# Substitutions in a nanobody designed against a stress-response A/B barrel protein

The target was a stress-response A/B barrel domain-containing protein from Bacteroidales.

Target sequence: MLKHVVLFSLDGFETQEEKLIVLAKIKLELERLPESISALRSMKVSVNENPKESYDFMLEALVESIEALPLYADHPDHVEVVRSLIKPYLKARACVDYSVE

Starting nanobody, numbered sequentially along the chain: QVQLVESGGGMVQPGGSLRLSCAASGFIVRNAEMHWVRRAPGKGPEWVSTISSDDDDASYADSVEGRFTISRDNAKNTLYLQMNSLKPEDTALYYCAKQTKGKTKRIKFYWGQGTQVTVSS

Here is the predicted structure of the unmutated complex.
Amino acid sequence: MLKHVVLFSLDGFETQEEKLIVLAKIKLELERLPESISALRSMKVSVNENPKESYDFMLEALVESIEALPLYADHPDHVEVVRSLIKPYLKARACVDYSVE
Amino acid sequence: QVQLVESGGGMVQPGGSLRLSCAASGFIVRNAEMHWVRRAPGKGPEWVSTISSDDDDASYADSVEGRFTISRDNAKNTLYLQMNSLKPEDTALYYCAKQTKGKTKRIKFYWGQGTQVTVSS
Repeated sequence: MLKHVVLFSLDGFETQEEKLIVLAKIKLELERLPESISALRSMKVSVNENPKESYDFMLEALVESIEALPLYADHPDHVEVVRSLIKPYLKARACVDYSVE
Repeated sequence: QVQLVESGGGMVQPGGSLRLSCAASGFIVRNAEMHWVRRAPGKGPEWVSTISSDDDDASYADSVEGRFTISRDNAKNTLYLQMNSLKPEDTALYYCAKQTKGKTKRIKFYWGQGTQVTVSS
């Protein structure tokens, strides 16, 4: 199996409350994706609680392999979440892919 | 002019129930994605619940799931939060938000002023 781990930093919110709602929506919509994306075995989103750190949330996606990653990444449902909720606020992105048992 | 007015807060003992209302004007509640957020004394905001504009699909924070229910009455143009099995940690200012249907890149929100909930013996 492959674990796909991505950290996101978001910006452009008028208030902390607005950022919180958008982060909640991102978590809910990403974590629903395994229901419609068969290549995606699991998805967990964790929101940063330490205000001294610069990344706002992390996703952990579990897929079969690096070769299978595009079946999740390019799936219309995933693309729509990124386009509507993440990309408009995206400041920084970092990613690590690694094998798990 | 979009306006949101919360009511129904108050003091209640642990284990009690309250129903919060968010009366909306300037838009149709059925057509909007609506949210509840709370802010406890000395703490940052916490998202509580969301109801979708399309099919009344509802989502909840883990801390309130199974105890709180978001709903709306489209005839009264009002959003509700039914809060059961209340705990001292539910003490907070509760406020509702309207999400704008986005054609743009970024989501816009309109906010009410909030209603206070105090859970104490």

All structures and binding effects were model predictions, and experiments might show otherwise.

## p.Arg106Ser and p.Phe109Met

Both substitutions lay in the nanobody's CDR3 loop. Arg106 had hydrogen-bonded to the backbone of target Gly12 and Pro88 and rested against both and Tyr89, while Phe109 contacted target Glu18, Ile21 and Val22. The variant ranked far worse than the starting design, which remained the baseline. No reliable binding mode emerged. Serine probably lacked arginine's reach, although losing the aromatic ring could also have contributed.

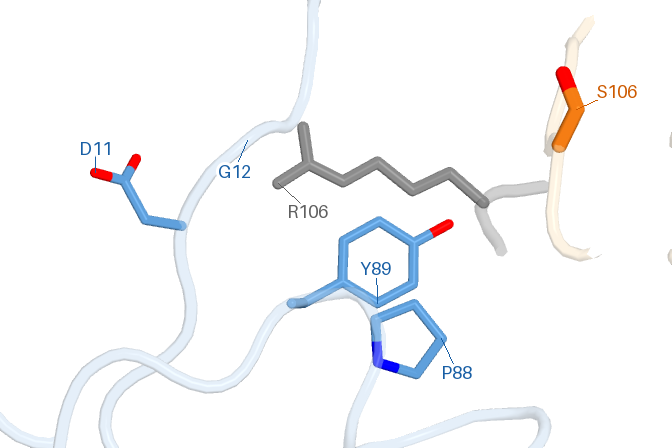
Nanobody p.Arg106Ser, overlaid on the baseline pose near target Gly12, Pro88 and Tyr89, with the old side chain gray, the new one orange and target residues blue. Only one of the repeated predictions is pictured each time, with dashes for its possible hydrogen bonds; a bond that most other predictions lack is treated as absent in the text.

## p.Ser59Gly, p.Ala97Val and p.Phe109Trp

Ser59 in CDR2 had contacted target Leu28. In CDR3, Ala97 grazed target Ile21, and Phe109 lay against target Glu18, Ile21 and Val22. The combination was predicted to be severely damaging and was discarded. The nanobody could not be placed with confidence, possibly because two enlarged side chains crowded target Ile21.

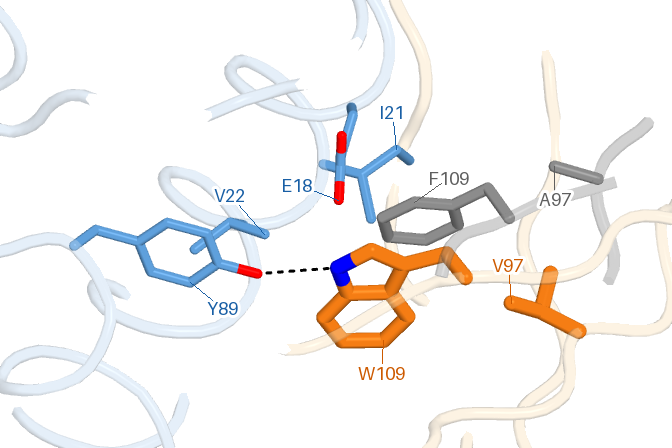
Nanobody p.Phe109Trp and p.Ala97Val beside target Glu18, Ile21, Val22 and Tyr89.

## p.His35Val, p.Asp57Gln and p.Ala97Trp

His35 in CDR1 and, more lightly, Ala97 in CDR3 had touched target Ile21, while Asp57 in CDR2 formed a salt bridge with target Arg32. This variant was computed to be highly unfavorable, leaving the baseline unchanged. Its contacts could not be established. Tryptophan may have been too bulky for the space alanine occupied, but its effect was not isolated.

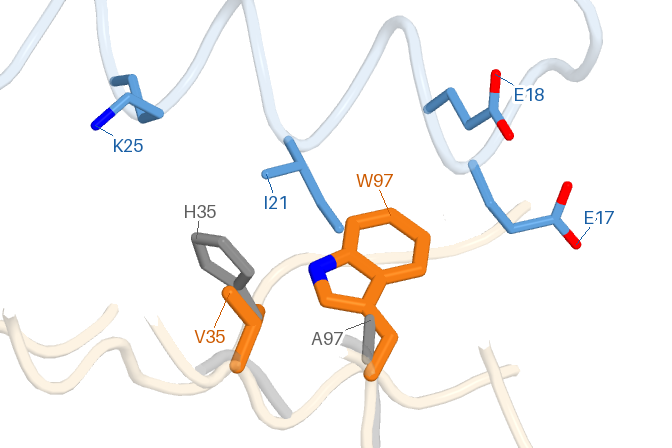
Nanobody p.Ala97Trp and p.His35Val, overlaid on the baseline pose near target Glu17, Glu18, Ile21 and Lys25.

## p.Lys105Leu, p.Arg106His and p.Ile107Met

In CDR3, Lys105 had brushed target Ser84 and Pro88, and Arg106 hydrogen-bonded to target Gly12 and Pro88. Ile107 contacted target Lys25 and made a backbone hydrogen bond to target Tyr89. Replacing all three was predicted to weaken binding greatly, and none was kept. No dependable pose was obtained. Histidine, shorter than arginine and mostly neutral, may have been unable to bridge the two target loops.

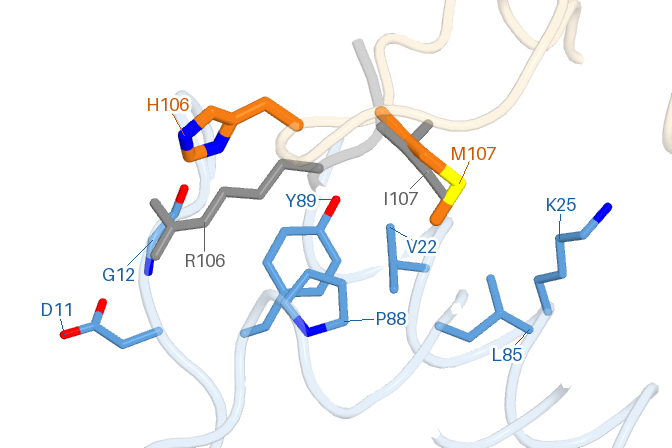
Nanobody p.Ile107Met and p.Arg106His near target Gly12, Lys25, Pro88 and Tyr89.

## p.Gln99Glu and p.Ile107Phe

Gln99 and Ile107, both in CDR3, had rested against target Lys25, with the Ile107 backbone also bonded to target Tyr89. The variant ranked better and became the baseline.

Glu99 kept its contact with target Lys25 and added a salt bridge to it. Phe107 preserved isoleucine's interactions and also reached target Leu85. Elsewhere, Asp57 lost its salt bridge to target Arg32, and Phe109 lost contact with target Val22. A complementary charge and a broader hydrophobic surface plausibly outweighed these losses, although neither substitution could be credited alone.

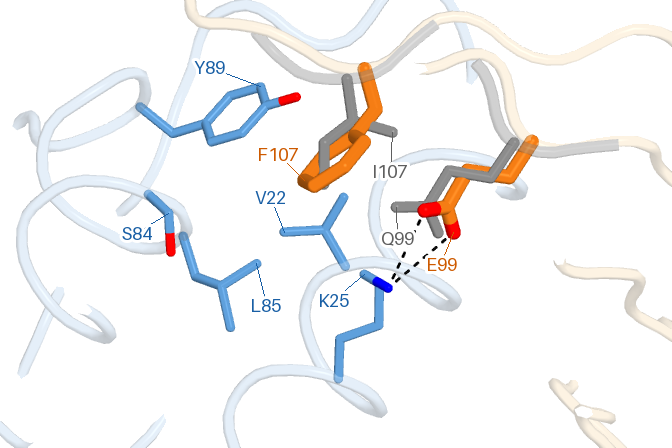
Nanobody p.Ile107Phe and p.Gln99Glu with target Lys25, Leu85 and Tyr89.

## p.Glu33Arg and p.Phe107Val

Glu33 in CDR1 had formed a salt bridge with target Lys25, and Phe107 lay against target Lys25 and Leu85. The pair was predicted to destabilize the complex severely and was dropped. With no trustworthy pose, the cause remained uncertain. Arginine could have repelled the target lysine, and valine offered much less packing surface than phenylalanine.

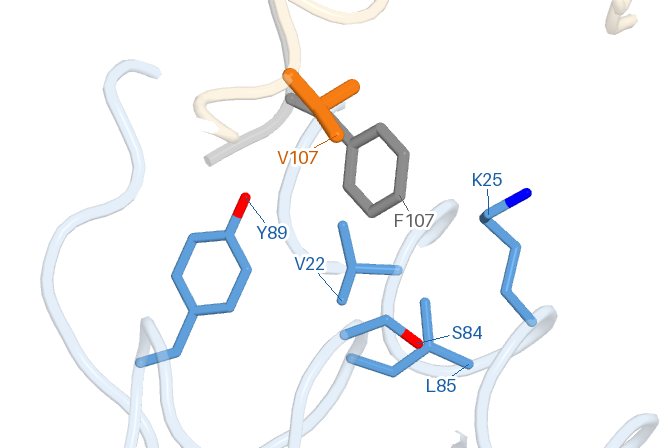
Nanobody p.Phe107Val, overlaid on the baseline pose near target Lys25, Leu85 and Tyr89.

## p.Arg106Lys and p.Phe107Val

Arg106 had bonded to the backbone of target Gly12 and Pro88, while its CDR3 neighbor Phe107 covered target Lys25 and Leu85. The variant ranked far worse, so the baseline stood. Its position on the target was unresolved. Lysine retained the charge but lacked arginine's branched hydrogen-bonding group; however, the valine shared with the preceding variant could also have explained the result.

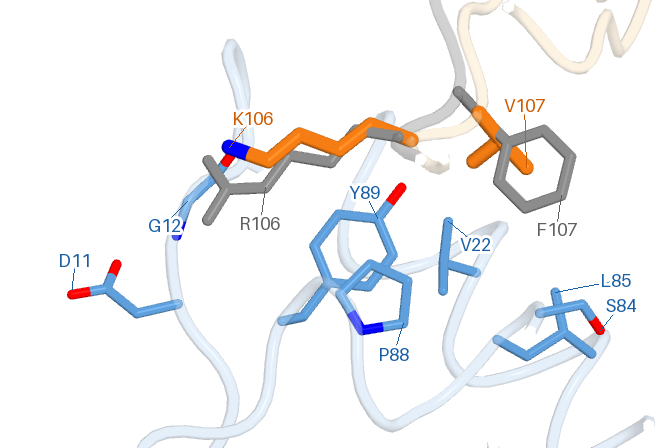
Nanobody p.Arg106Lys and p.Phe107Val near target Gly12, Leu85, Pro88 and Tyr89.

## p.Glu33Thr and p.Lys105Gly

Glu33 in CDR1 had paired with target Lys25, and Lys105 in CDR3 leaned on target Pro88. These substitutions were predicted to be advantageous, and both were carried forward.

Thr33 made no persistent target contact, and Gly105 only grazed target Ser84 and Pro88, but nanobody Lys101 gained a hydrogen bond to the target's Ser84 backbone. Glycine may have let CDR3 settle more comfortably. The Glu33 salt bridge appeared dispensable, perhaps because nanobody Glu99 engaged the same lysine.

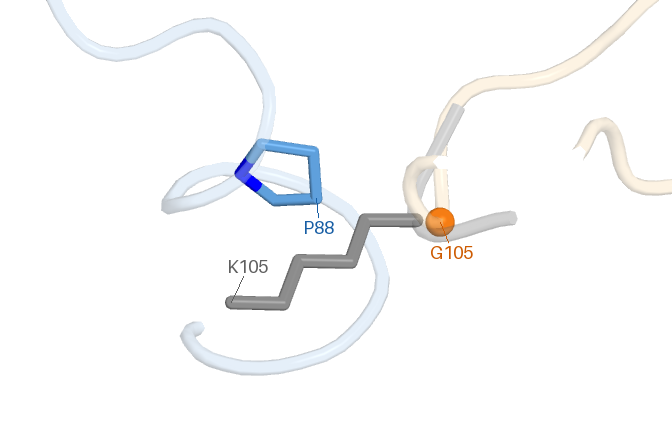
Nanobody p.Lys105Gly beside target Pro88.

## p.Ser59Val and p.Arg106Ala

Ser59 in CDR2 had touched target Leu28, while Arg106 contacted target Gly12, Pro88 and Tyr89, hydrogen-bonding to the first two. The result was computed to be strongly unfavorable and was not retained. Val59 still met target Leu28, although framework Trp47 no longer did, and Ala106 reached only target Tyr89. Loss of arginine's hydrogen bonds was a likely cause, with a possible contribution from the altered packing.

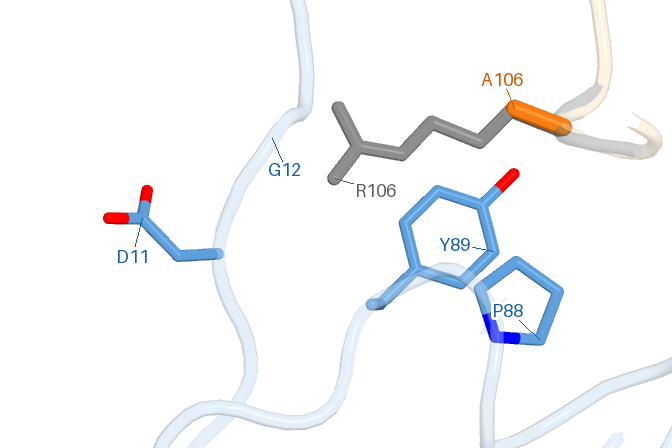
Nanobody p.Arg106Ala with target Asp11, Gly12, Pro88 and Tyr89.

## p.Val29Ile, p.Asp57Ser and p.Thr104Gly

Neither Val29 in CDR1 nor Thr104 in CDR3 had made lasting contact with the target, whereas Asp57 in CDR2 formed a salt bridge with target Arg32 in this baseline. The variant was predicted to strengthen binding and became the new baseline.

Ile29 and Ser57 had no stable target contacts, and Gly104 lightly touched target Pro88. The salt bridge disappeared, as did the bond from Lys101 to target Ser84. The contacts therefore did not explain the gain, although glycine might have eased the loop's conformation.

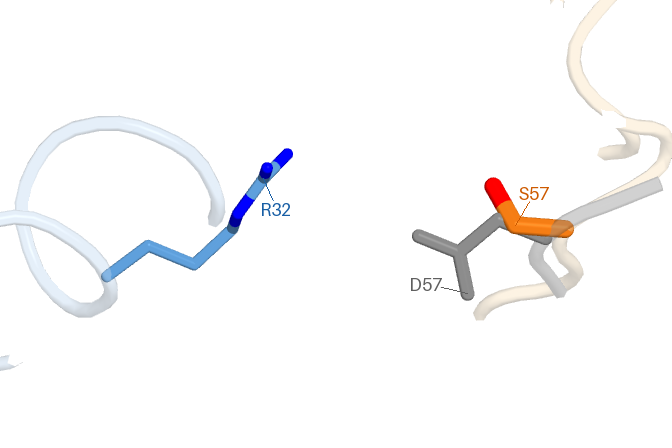
Nanobody p.Asp57Ser beside target Arg32.

## p.Gly104Asn and p.Phe107Leu

In CDR3, Gly104 had brushed target Pro88, and Phe107 now lay against target Lys25, Leu85 and Tyr89. The substitutions were predicted to be tolerated, with no clear gain, and the baseline was kept. Asn104 also brushed target Pro88. Leu107 packed only against target Lys25 but kept the backbone bond to target Tyr89, while Arg106 gained packing against target Gly12. That addition may have offset the smaller hydrophobic surface.

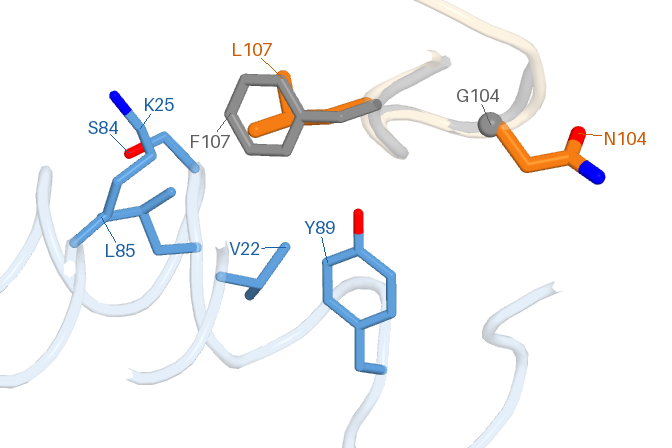
Nanobody p.Phe107Leu and p.Gly104Asn with target Lys25, Leu85 and Tyr89.

## p.His35Met and p.Phe107Tyr

His35 in CDR1 had rested on target Ile21, and Phe107 on target Lys25, Leu85 and Tyr89. A large destabilization of the complex was predicted, and the variant was set aside.

The nanobody shifted. Met35 scarcely reached target Ile21, while Tyr107 contacted target Lys25, Ser84 and Leu85, its backbone bonding to Ser84 instead of Tyr89. Framework Arg39 lost its salt bridge to target Glu17, and Pro45 left target Gln16 and Glu17, although other framework contacts formed. Either the added hydroxyl or the loss of histidine's ring could have displaced the interface.

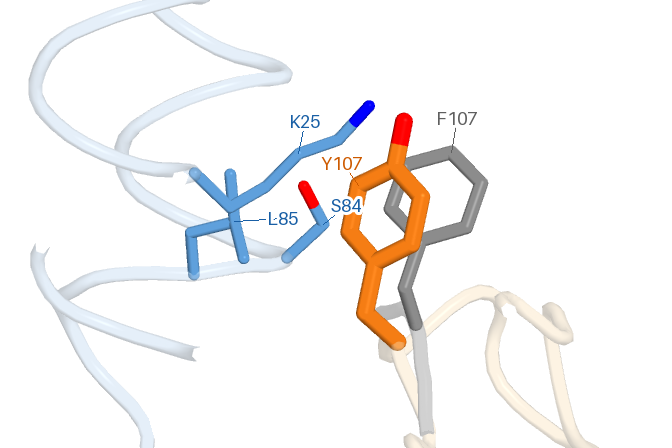
Nanobody p.Phe107Tyr near target Lys25, Ser84 and Leu85, with the baseline nanobody overlaid on the new pose.

## p.Gly105Gln and p.Arg106Gly

Gly105 in CDR3 had skimmed target Ser84 and Pro88. Arg106 bonded to the backbone of target Gly12 and Pro88 and lay against Pro88 and Tyr89. The variant ranked far worse and was discarded. Gln105 made fuller contact with target Pro88, but Gly106 retained only marginal contact with target Pro88 and Tyr89. The added packing apparently could not replace arginine's hydrogen bonds.

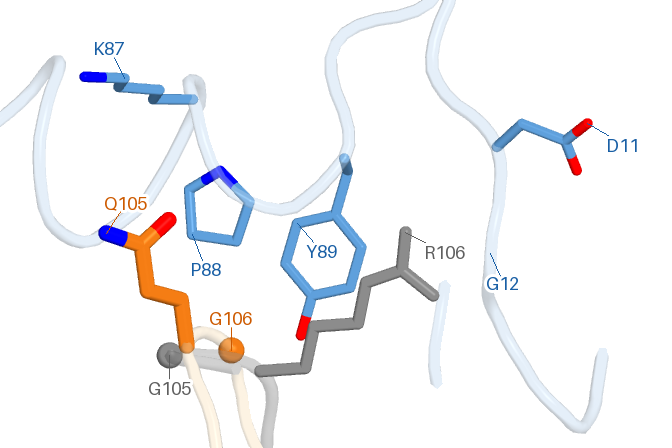
Nanobody p.Arg106Gly and p.Gly105Gln near target Gly12, Lys87, Pro88 and Tyr89.

## p.Phe107Met and p.Phe109Val

Of these CDR3 aromatics, Phe107 had covered target Lys25, Leu85 and Tyr89, and Phe109 target Glu18 and Ile21. Binding was predicted to weaken sharply, so both phenylalanines stayed. Met107 kept the backbone bond to target Tyr89 but packed against target Ile21 and Val22 instead. Val109 retained both partners and added a backbone hydrogen bond to target Glu18, while Arg106 gained packing against target Gly12. These contacts probably failed to compensate for two broad, rigid rings.

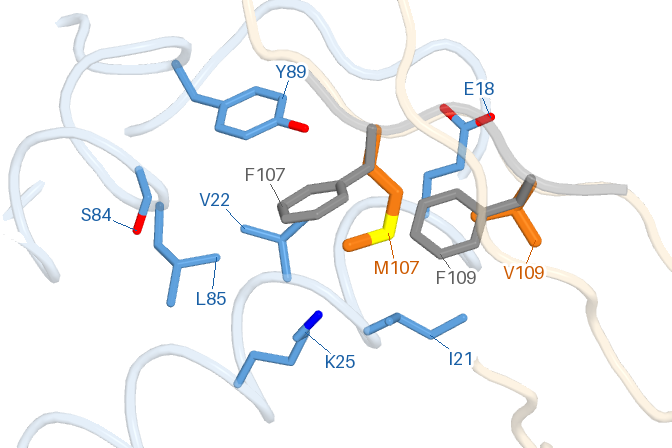
Nanobody p.Phe107Met and p.Phe109Val with target Glu18, Ile21, Val22, Lys25 and Tyr89.

## p.Ala58Thr and p.Phe107Leu

Ala58 in CDR2 had no consistent target contact, whereas Phe107 met target Lys25, Leu85 and Tyr89. The variant ranked about level with the baseline and did not replace it. Thr58 remained unengaged. Leu107 again kept target Lys25 and the backbone bond to target Tyr89, and Arg106 again packed against target Gly12, suggesting that leucine was an adequate alternative.

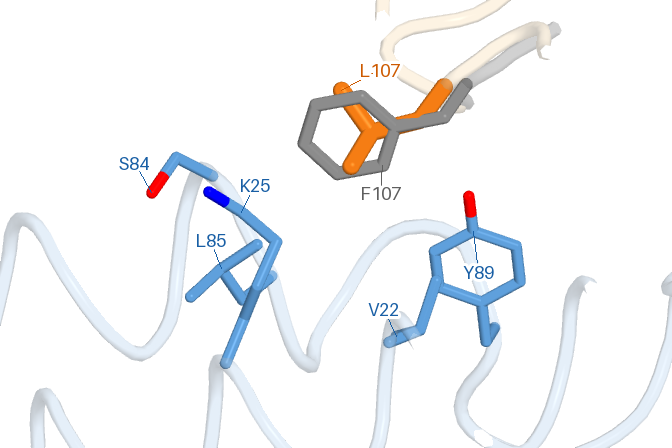
Nanobody p.Phe107Leu beside target Lys25, Leu85 and Tyr89.

## p.Asp56Gly, p.Gly104Asn and p.Phe107Leu

Asp56 in CDR2 had not engaged the target steadily, Gly104 grazed target Pro88, and Phe107 contacted target Lys25, Leu85 and Tyr89. The combination was computed to be roughly neutral and was not adopted. Gly56 made no lasting contact, Asn104 and Leu107 behaved as before, and framework Trp47 lost contact with target Leu28. Neither that contact nor the aspartate appeared essential.

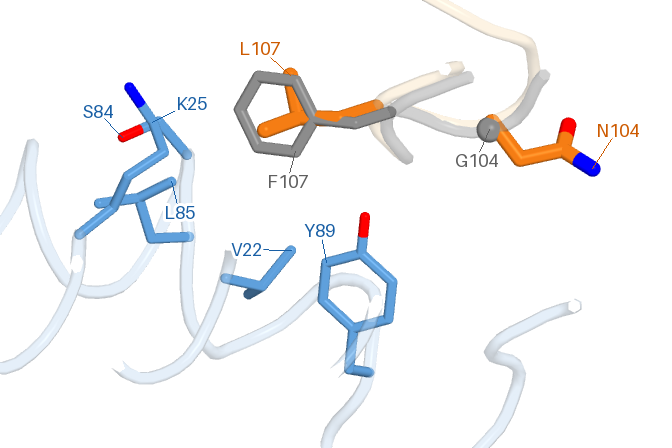
Nanobody p.Phe107Leu and p.Gly104Asn near target Val22, Lys25, Ser84, Leu85 and Tyr89.

## p.Ser59Gly, p.Glu99Asp and p.Phe109Leu

Ser59 in CDR2 had touched target Leu28. In CDR3, Glu99 paired with target Lys25, and Phe109 rested on target Glu18 and Ile21. The substitutions were predicted to be highly damaging, and the baseline was retained.

The binding orientation changed. Gly59 hardly reached target Leu28, Asp99 preserved the salt bridge, and Leu109 contacted target Glu17, Glu18 and Ile21. Nanobody Asp55 gained a salt bridge to target Arg32, but Val37 lost target Ile21, and Arg106 lost its hydrogen bond and packing with target Pro88. The smaller side chains may have drawn the nanobody out of position.

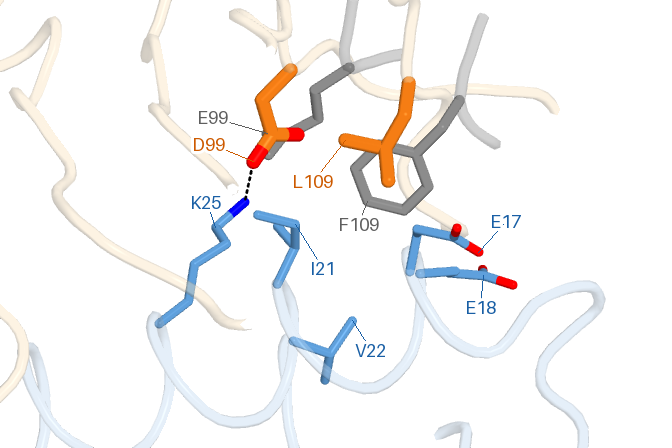
Nanobody p.Phe109Leu and p.Glu99Asp with target Glu17, Glu18, Ile21 and Lys25.

## The resulting design

The best design combined p.Val29Ile, p.Glu33Thr, p.Asp57Ser, p.Gln99Glu, p.Thr104Gly, p.Lys105Gly and p.Ile107Phe. It ranked far better than the starting nanobody, and its interface was predicted with confidence.

Final sequence: QVQLVESGGGMVQPGGSLRLSCAASGFIIRNATMHWVRRAPGKGPEWVSTISSDDDSASYADSVEGRFTISRDNAKNTLYLQMNSLKPEDTALYYCAKETKGKGGRFKFYWGQGTQVTVSS

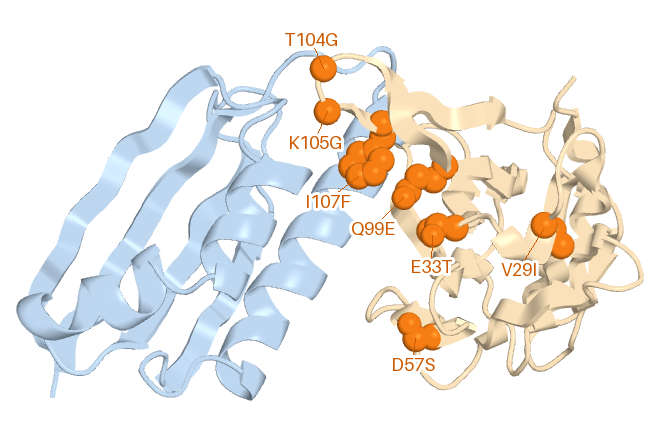
The whole final complex, with the target pale blue, the nanobody pale orange and side chains differing from the start as orange spheres.

## What the predictions favored

The predictions favored a CDR3 spanning the target's Glu18–Lys25 helical surface and the loops bearing its Gly12, Pro88 and Tyr89. On the nanobody, this meant glutamate at 99 opposite target Lys25, arginine at 106 to bond to the loop backbones, phenylalanine or leucine at 107, and phenylalanine at 109. Glycines suited 104 and 105, with asparagine also tolerated at 104.

Nanobody His35 and framework Val37 and Trp111 surrounded target Ile21, while Arg39 paired with target Glu17. Nanobody Pro45, Trp47 and Ser59 extended the packing along the helix. The framework was never varied, so its preferences remained untested. Salt bridges from nanobody positions 33 and 57 appeared expendable.

The clearest changes to avoid were replacements of nanobody Arg106 or Phe109, since every variant carrying one ranked far worse. The same held for variants that replaced His35 or Ser59, enlarged Ala97, placed arginine at 33, or put valine, methionine or tyrosine at 107. Because every variant combined substitutions, these preferences for individual positions remained inferences.